# Designing a minibinder for an archaeal endonuclease III

The target is endonuclease III from a Candidatus Bathyarchaeota archaeon.

Target sequence: MIPIDRHINRIAHRTGIVEGNAGYDEVRRRLEEAADEDQYLDIHLALIQFGREICRARNPRCSECFLRDLCPTFQERQEKNAANEIGAAAGI

Starting binder: MEELKRAVEEAEEAAKEVVRRLAGNDSRAARIALIIGHAALFRARNLLRRLEEEGEEGRRERRREIRRLVFRNGLKKLANVLRKLQ

In silico complex, binder last:
Amino acid sequence: MIPIDRHINRIAHRTGIVEGNAGYDEVRRRLEEAADEDQYLDIHLALIQFGREICRARNPRCSECFLRDLCPTFQERQEKNAANEIGAAAGI
Amino acid sequence: MEELKRAVEEAEEAAKEVVRRLAGNDSRAARIALIIGHAALFRARNLLRRLEEEGEEGRRERRREIRRLVFRNGLKKLANVLRKLQ
């Protein structure tokens, strides 16, 4: 069983592994479906480190993330920034 | 040590290429595999850096962990994603 903590849960929601109000059990189940049981510890440790250092709760380092172009959260942030730039240019 | 460093670097480049090929055709299963692979390679690089800082007396188990991250969680996951694209 892959233990799910706050870092792994955040990654799963940001990247679209789960959607909506999905709980930790759904996150665990989807990650376990993608891996063999003897890989669970390696995956757990890797995702925690990735969440602590790259996909951080504050100021995520998306520039260092290979998956940013596939990440729904990154895309939403880019679209919001572009809309704000258009609004600021047009606003006065 | 150089062999492991090159293996990590090659796996990272393969992962970036898979991401480029997935643009516009991704799936949840492919995204999960890529996220696992990316995190595994990130951890592998950090473990490799620790071995370099500790010198050449790195532990045999840590080298084994790096190989598992690169080949089983990195390259194997990427190969599965590519197979689905064919």

Every structure here, and every gain, loss or tie in binding, is computed rather than measured.

## 1. H38M and F42Q

Where H38M and F42Q are made, predicted affinity slips. Both sit on the binder's second helix. Methionine keeps contact with target F66 and L67 but loses F50, C65 and histidine's hydrogen bond to the F66 backbone. Phenylalanine lay against target Q49, F50, E53 and I54, while glutamine only grazes E53 and I54. Uncovering this largely greasy patch probably hurts, and the starting design remains the running best.

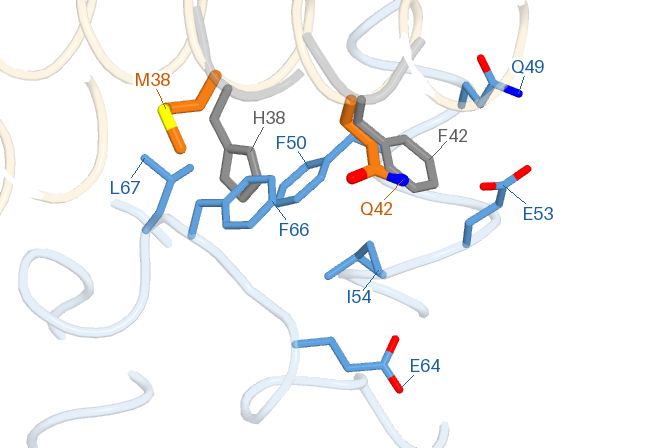
H38M and F42Q near target F50, I54, F66 and L67, with old side chains gray, new ones orange and target residues blue. Only one of the repeated predictions is pictured each time, with dashes for its possible hydrogen bonds; a bond that most other predictions lack is treated as absent in the text.

## 2. K16M

K16M, on the first helix, makes the binder no better or worse in the model. Methionine rests on target F66 just as lysine did, suggesting that a flexible carbon chain serves here with or without a charge. The mutation is not kept.

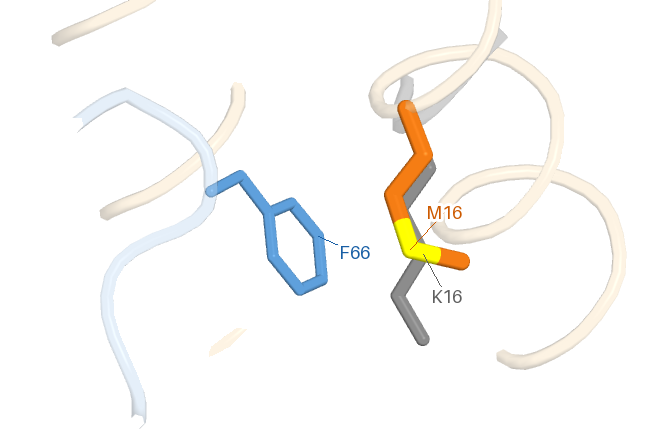
K16M beside target F66.

## 3. R28E and F42R

Together, R28E and F42R push predicted binding downward. E28 turns a like-charge encounter with target R30 into a salt bridge, though it gives up one with target E19. R42 pairs with target E53 and E64, but leaves Q49 and F50 and approaches the target's positive R61. Exposed salt bridges may be poor payment for lost aromatic packing. Both mutations are dropped.

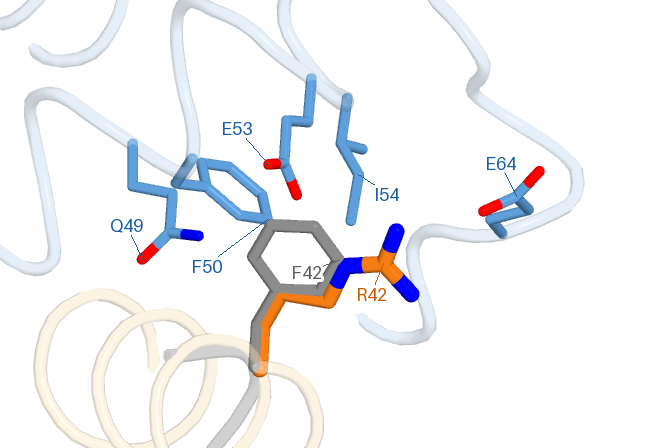
F42R among target Q49, F50, E53, I54 and E64.

## 4. A23K and H38V

A23K and H38V leave the design a stronger predicted binder. In the loop after the first helix, alanine hardly reached target L70, whereas lysine lies against D69 and L70. V38 loses histidine's hydrogen bond but still covers target F50, F66 and L67, so a compact hydrophobe seems sufficient. Either mutation could be responsible, and both enter the running best.

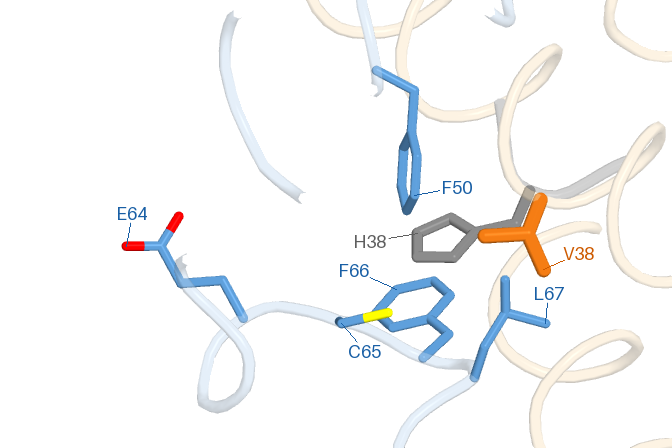
H38V near target F50, C65, F66 and L67.

## 5. R6E, I36F, R43I and V81A

With R6E, I36F, R43I and V81A, predicted binding falls sharply, and the model cannot place the binder reliably. Binder R6 and V81 had no lasting target contacts. I36, however, nestled against target L31 and I43, and R43 lay on target L45 and A46 while hydrogen bonding to Q49. Phenylalanine may crowd the first site, and isoleucine cannot supply that bond, but the cause is unresolved. None is kept.

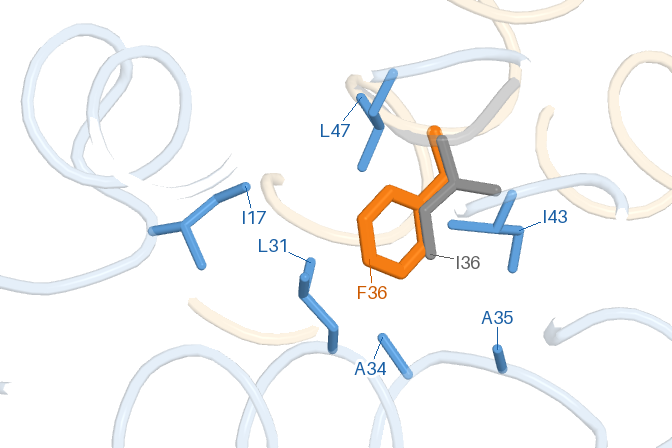
I36F with target I17, L31, I43 and L47.

## 6. N73T

N73T, on the third helix, makes the binder grip better in the prediction. Asparagine hydrogen bonded to target Q39, while threonine only brushes Q39 and D42, so its own contacts don't explain the gain. Nearby, binder K76 picks up a salt bridge with target D36 and binder I36 reaches target A34, hinting at a small shift in seating. T73 joins the running best.

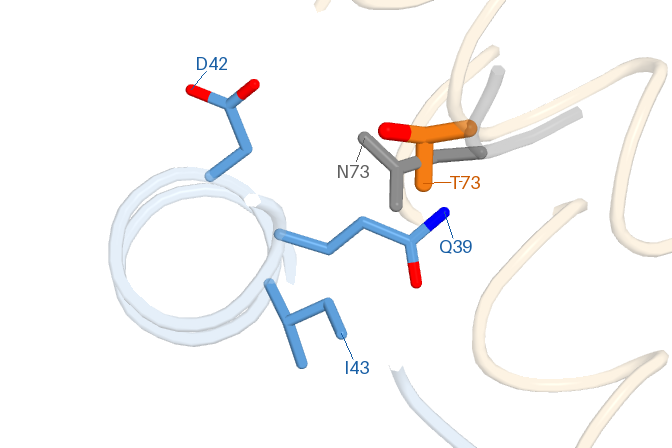
N73T near target Q39, D42 and I43.

## 7. A29V, L69V, K77L and N80R

The combination of A29V, L69V, K77L and N80R pushes predicted binding upward. Positions 29 and 80 previously had no stable contacts. Now V29 touches target A34, and R80 hydrogen bonds to the backbone of target E33 and A34. L77 trades a bond to that A34 backbone for packing against target Q39, while V69 pulls back from target D42.

Arginine suits the exposed carbonyls at the end of a target helix, which may contribute, though no mutation is tested alone. All four are carried forward.

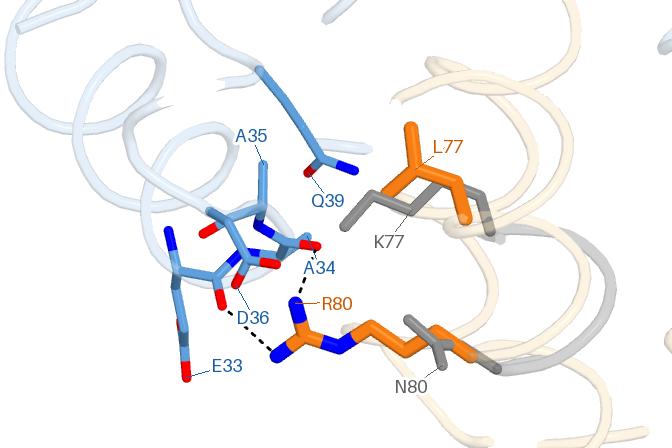
K77L and N80R along target E33, A34, A35, D36 and Q39.

## 8. N46E and K76R

N46E and K76R leave an about equally good binder, by prediction. K76 only skimmed target Q39 in the running best, whereas arginine lies against it and forms salt bridges with D36 and D38. E46 keeps asparagine's contact with target Q49 but puts a negative charge beside E53. The effects may cancel, or both may be small. Neither mutation is adopted here.

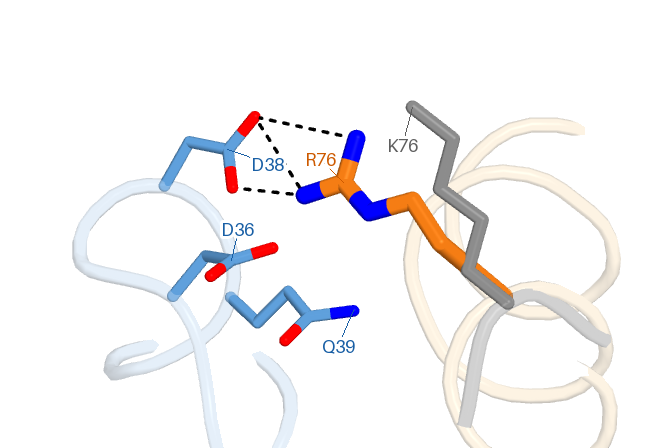
K76R with target D36, D38 and Q39.

## 9. V19I, R28E, V38W and A39I

Where V19I, R28E, V38W and A39I are combined, modelled affinity drops. I19 still touches target L70, E28 again pairs with target R30, and I39 adds target L67 to alanine's contacts with A46, L47 and F50. W38 is much larger than valine yet reaches only the same F66 and L67. Crowding is plausible, but the contacts identify no culprit. The running best stands.

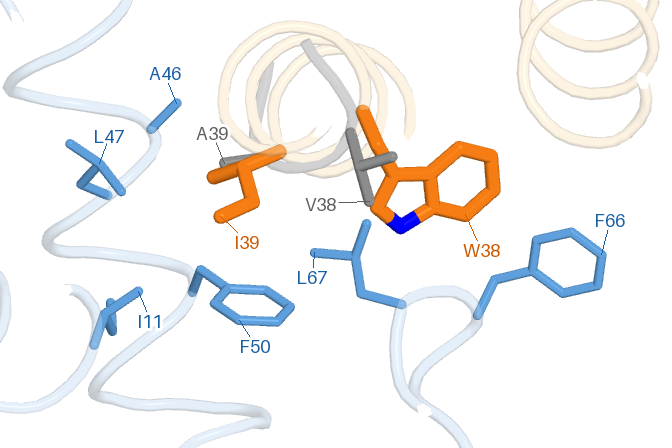
A39I and V38W near target A46, L47, F50, F66 and L67.

## 10. R31Y and V38R

R31Y and V38R make the binder hold the target less well in the model. Y31 preserves arginine's hydrogen bonds to the backbone of target T15 and L70 and adds packing on both. R38 bonds to the target's F66 backbone but loses L67, bringing charge to a hydrophobic spot. Binder E12 and K16 also lose touch with F66. Both mutations are discarded.

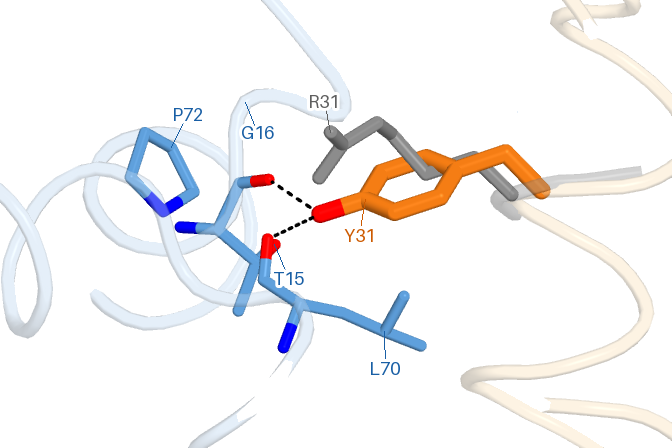
R31Y near target T15, G16, L70 and P72.

## 11. R31K, L34M, I36V and R72A

Taken together, R31K, L34M, I36V and R72A push computed binding down. K31 keeps the backbone bond to target T15 but loses the one to L70. M34 loosens leucine's contact with target L70, while V36 still meets target I43 and L47. A72 forfeits arginine's hold on target D38 and its salt bridge with D42. The lost polar contacts are reasonable suspects, and nothing is kept.

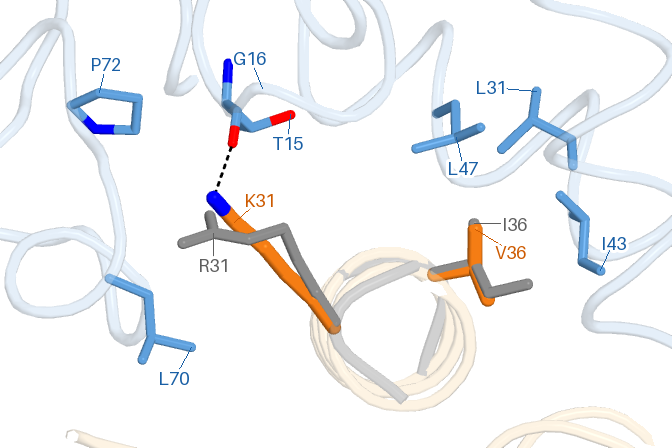
R31K and I36V with target T15, I43, L47 and L70.

## 12. I35V, F42H, R72K and R80K

I35V, F42H, R72K and R80K leave a much weaker predicted binder. V35 retains target T15, I17 and L67, and H42 keeps phenylalanine's neighbors while adding a hydrogen bond to target E53. But K72 loses target D38 and D42, and K80 keeps only its backbone bond to target A34. Lysine preserves charge without arginine's broad hydrogen-bonding head, which may matter here, as may reduced hydrophobic bulk at 35 and 42. The variant is set aside.

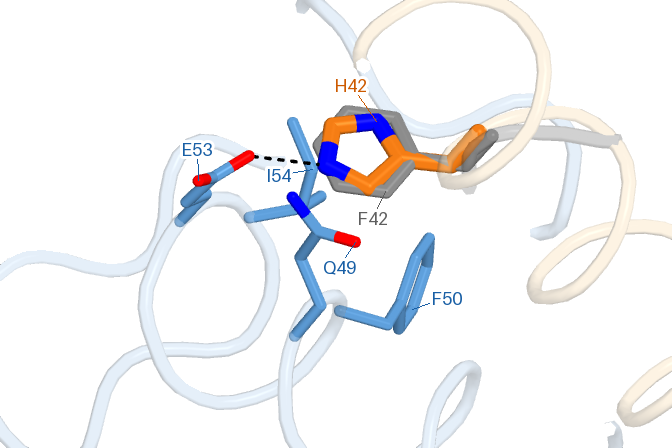
F42H against target Q49, F50, E53 and I54.

## 13. R31Y

With R31Y alone, predicted affinity declines. Tyrosine again keeps the backbone bonds to target T15 and L70 and adds packing, so the contacts don't account for the loss. Perhaps arginine's charge and flexibility better suit these carbonyls. This mutation may also explain some of variant 10's decline. R31 stays.

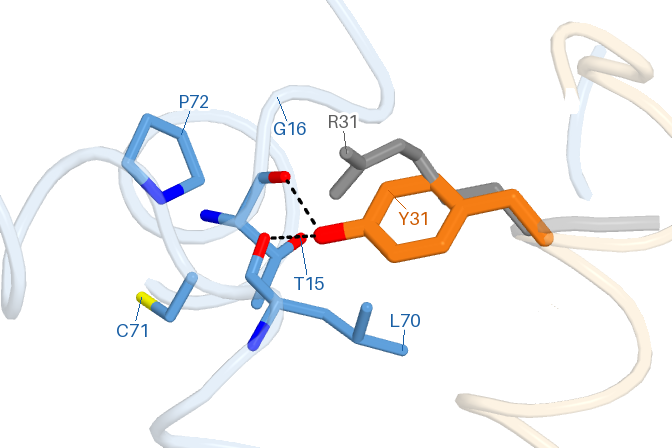
R31Y beside target T15, G16, L70, C71 and P72.

## 14. V19K, A39I, E56G and K76R

V19K, A39I, E56G and K76R make the design bind better in the model. Valine touched only target L70, while K19 adds a salt bridge with D69 and a hydrogen bond to the F66 backbone. I39 again extends to target L67, and R76 again pairs with target D36 and D38. Loop position 56 stays clear of the target.

A39I and K76R appeared earlier in a losing and a neutral variant, respectively, showing how little a group's result says about each member. All four enter the running best.

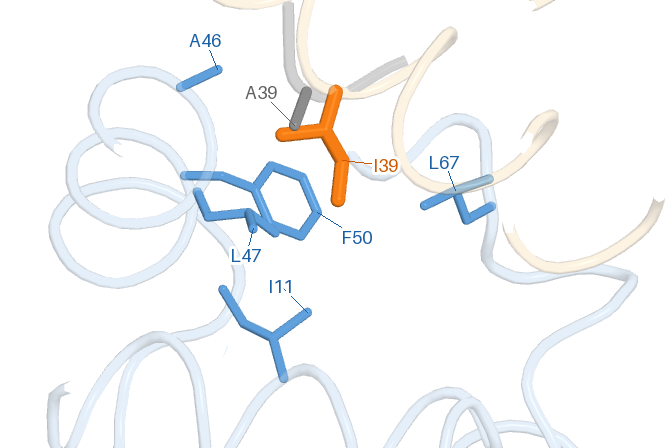
A39I among target I11, A46, L47, F50 and L67.

## 15. F42Y

Basically, F42Y leaves predicted binding where it is. Tyrosine keeps the ring against target Q49, F50, E53 and I54 and adds a hydrogen bond to E53. That bond may merely replace one with water, with the ring doing the useful work. F42 stays.

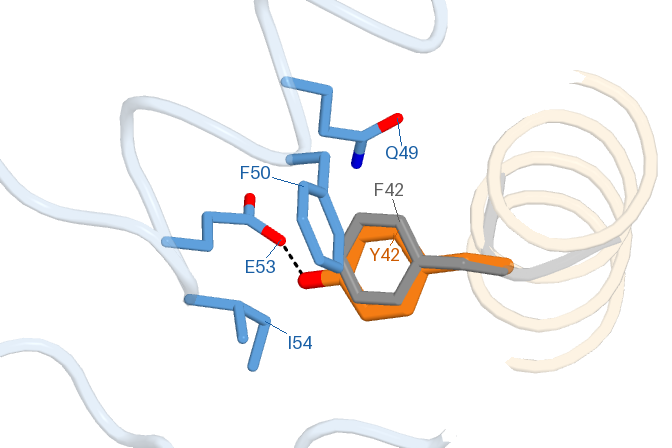
F42Y against target Q49, F50, E53 and I54.

## 16. K19Y, R28N, A33W and R80L

K19Y, R28N, A33W and R80L leave a far weaker predicted binder, with no trustworthy docked arrangement. They remove salt bridges from binder K19 to target D69, binder R28 to target E33, and binder R80 to target D36. Tryptophan also adds bulk where alanine just grazed target A34. Any of these could contribute, and none is kept.

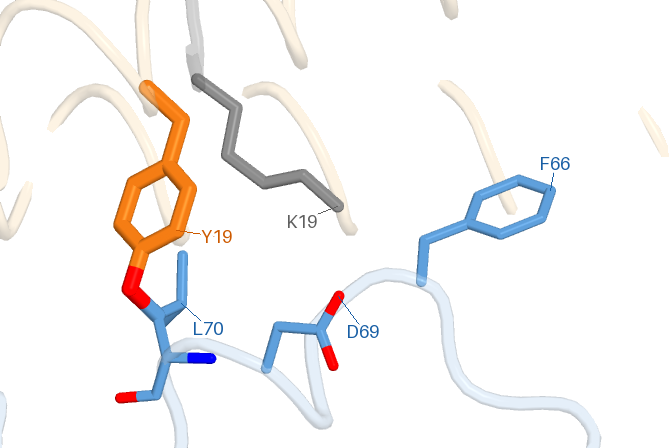
K19Y near target F66, D69 and L70.

## What this target wants

The best design is variant 14, predicted to bind far better than the start, with a confidently modelled interface.

Final binder: MEELKRAVEEAEEAAKEVKRRLKGNDSRVARIALIIGVIALFRARNLLRRLEEEGGEGRRERRREIRRVVFRTGLRLLARVLRKLQ

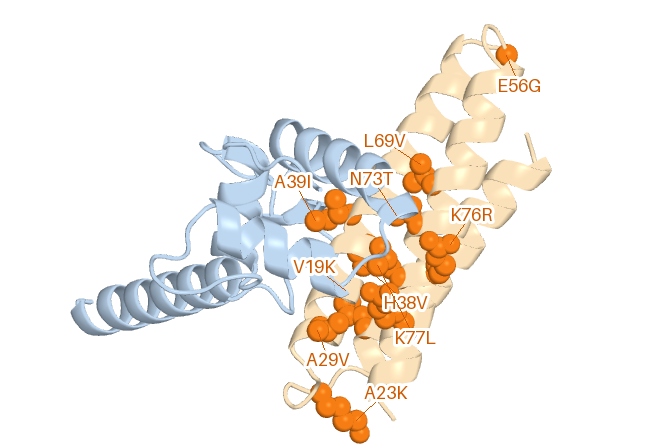
The final complex, with the target pale blue, the binder pale orange and side chains that differ from the start as orange spheres.

The predictions favor a hydrophobic face on the binder's second helix. Isoleucines at 32, 35, 36 and 39, with a compact valine at 38, cover target I17, I43, L47, F50, F66 and L67. Position 42 does best with phenylalanine or tyrosine against target F50 and I54.

Around that face, they favor long, positive side chains. Binder R31 bonds to the backbone of target T15, G16 and L70, binder R43 to target Q49, and binder K19 to target D69. On the third helix, R72, R76 and R80 engage the target's acidic D36, D38 and D42 and nearby backbone. Threonine is preferred to asparagine at 73, and L77 rests on target A35 and Q39.

The clearest thing to avoid is tyrosine at 31. Evidence from grouped mutations also argues against bulky aromatics at 36 or 38, arginine at 38, glutamine, arginine or histidine at 42, and replacing the arginines at 72 and 80, even with lysine.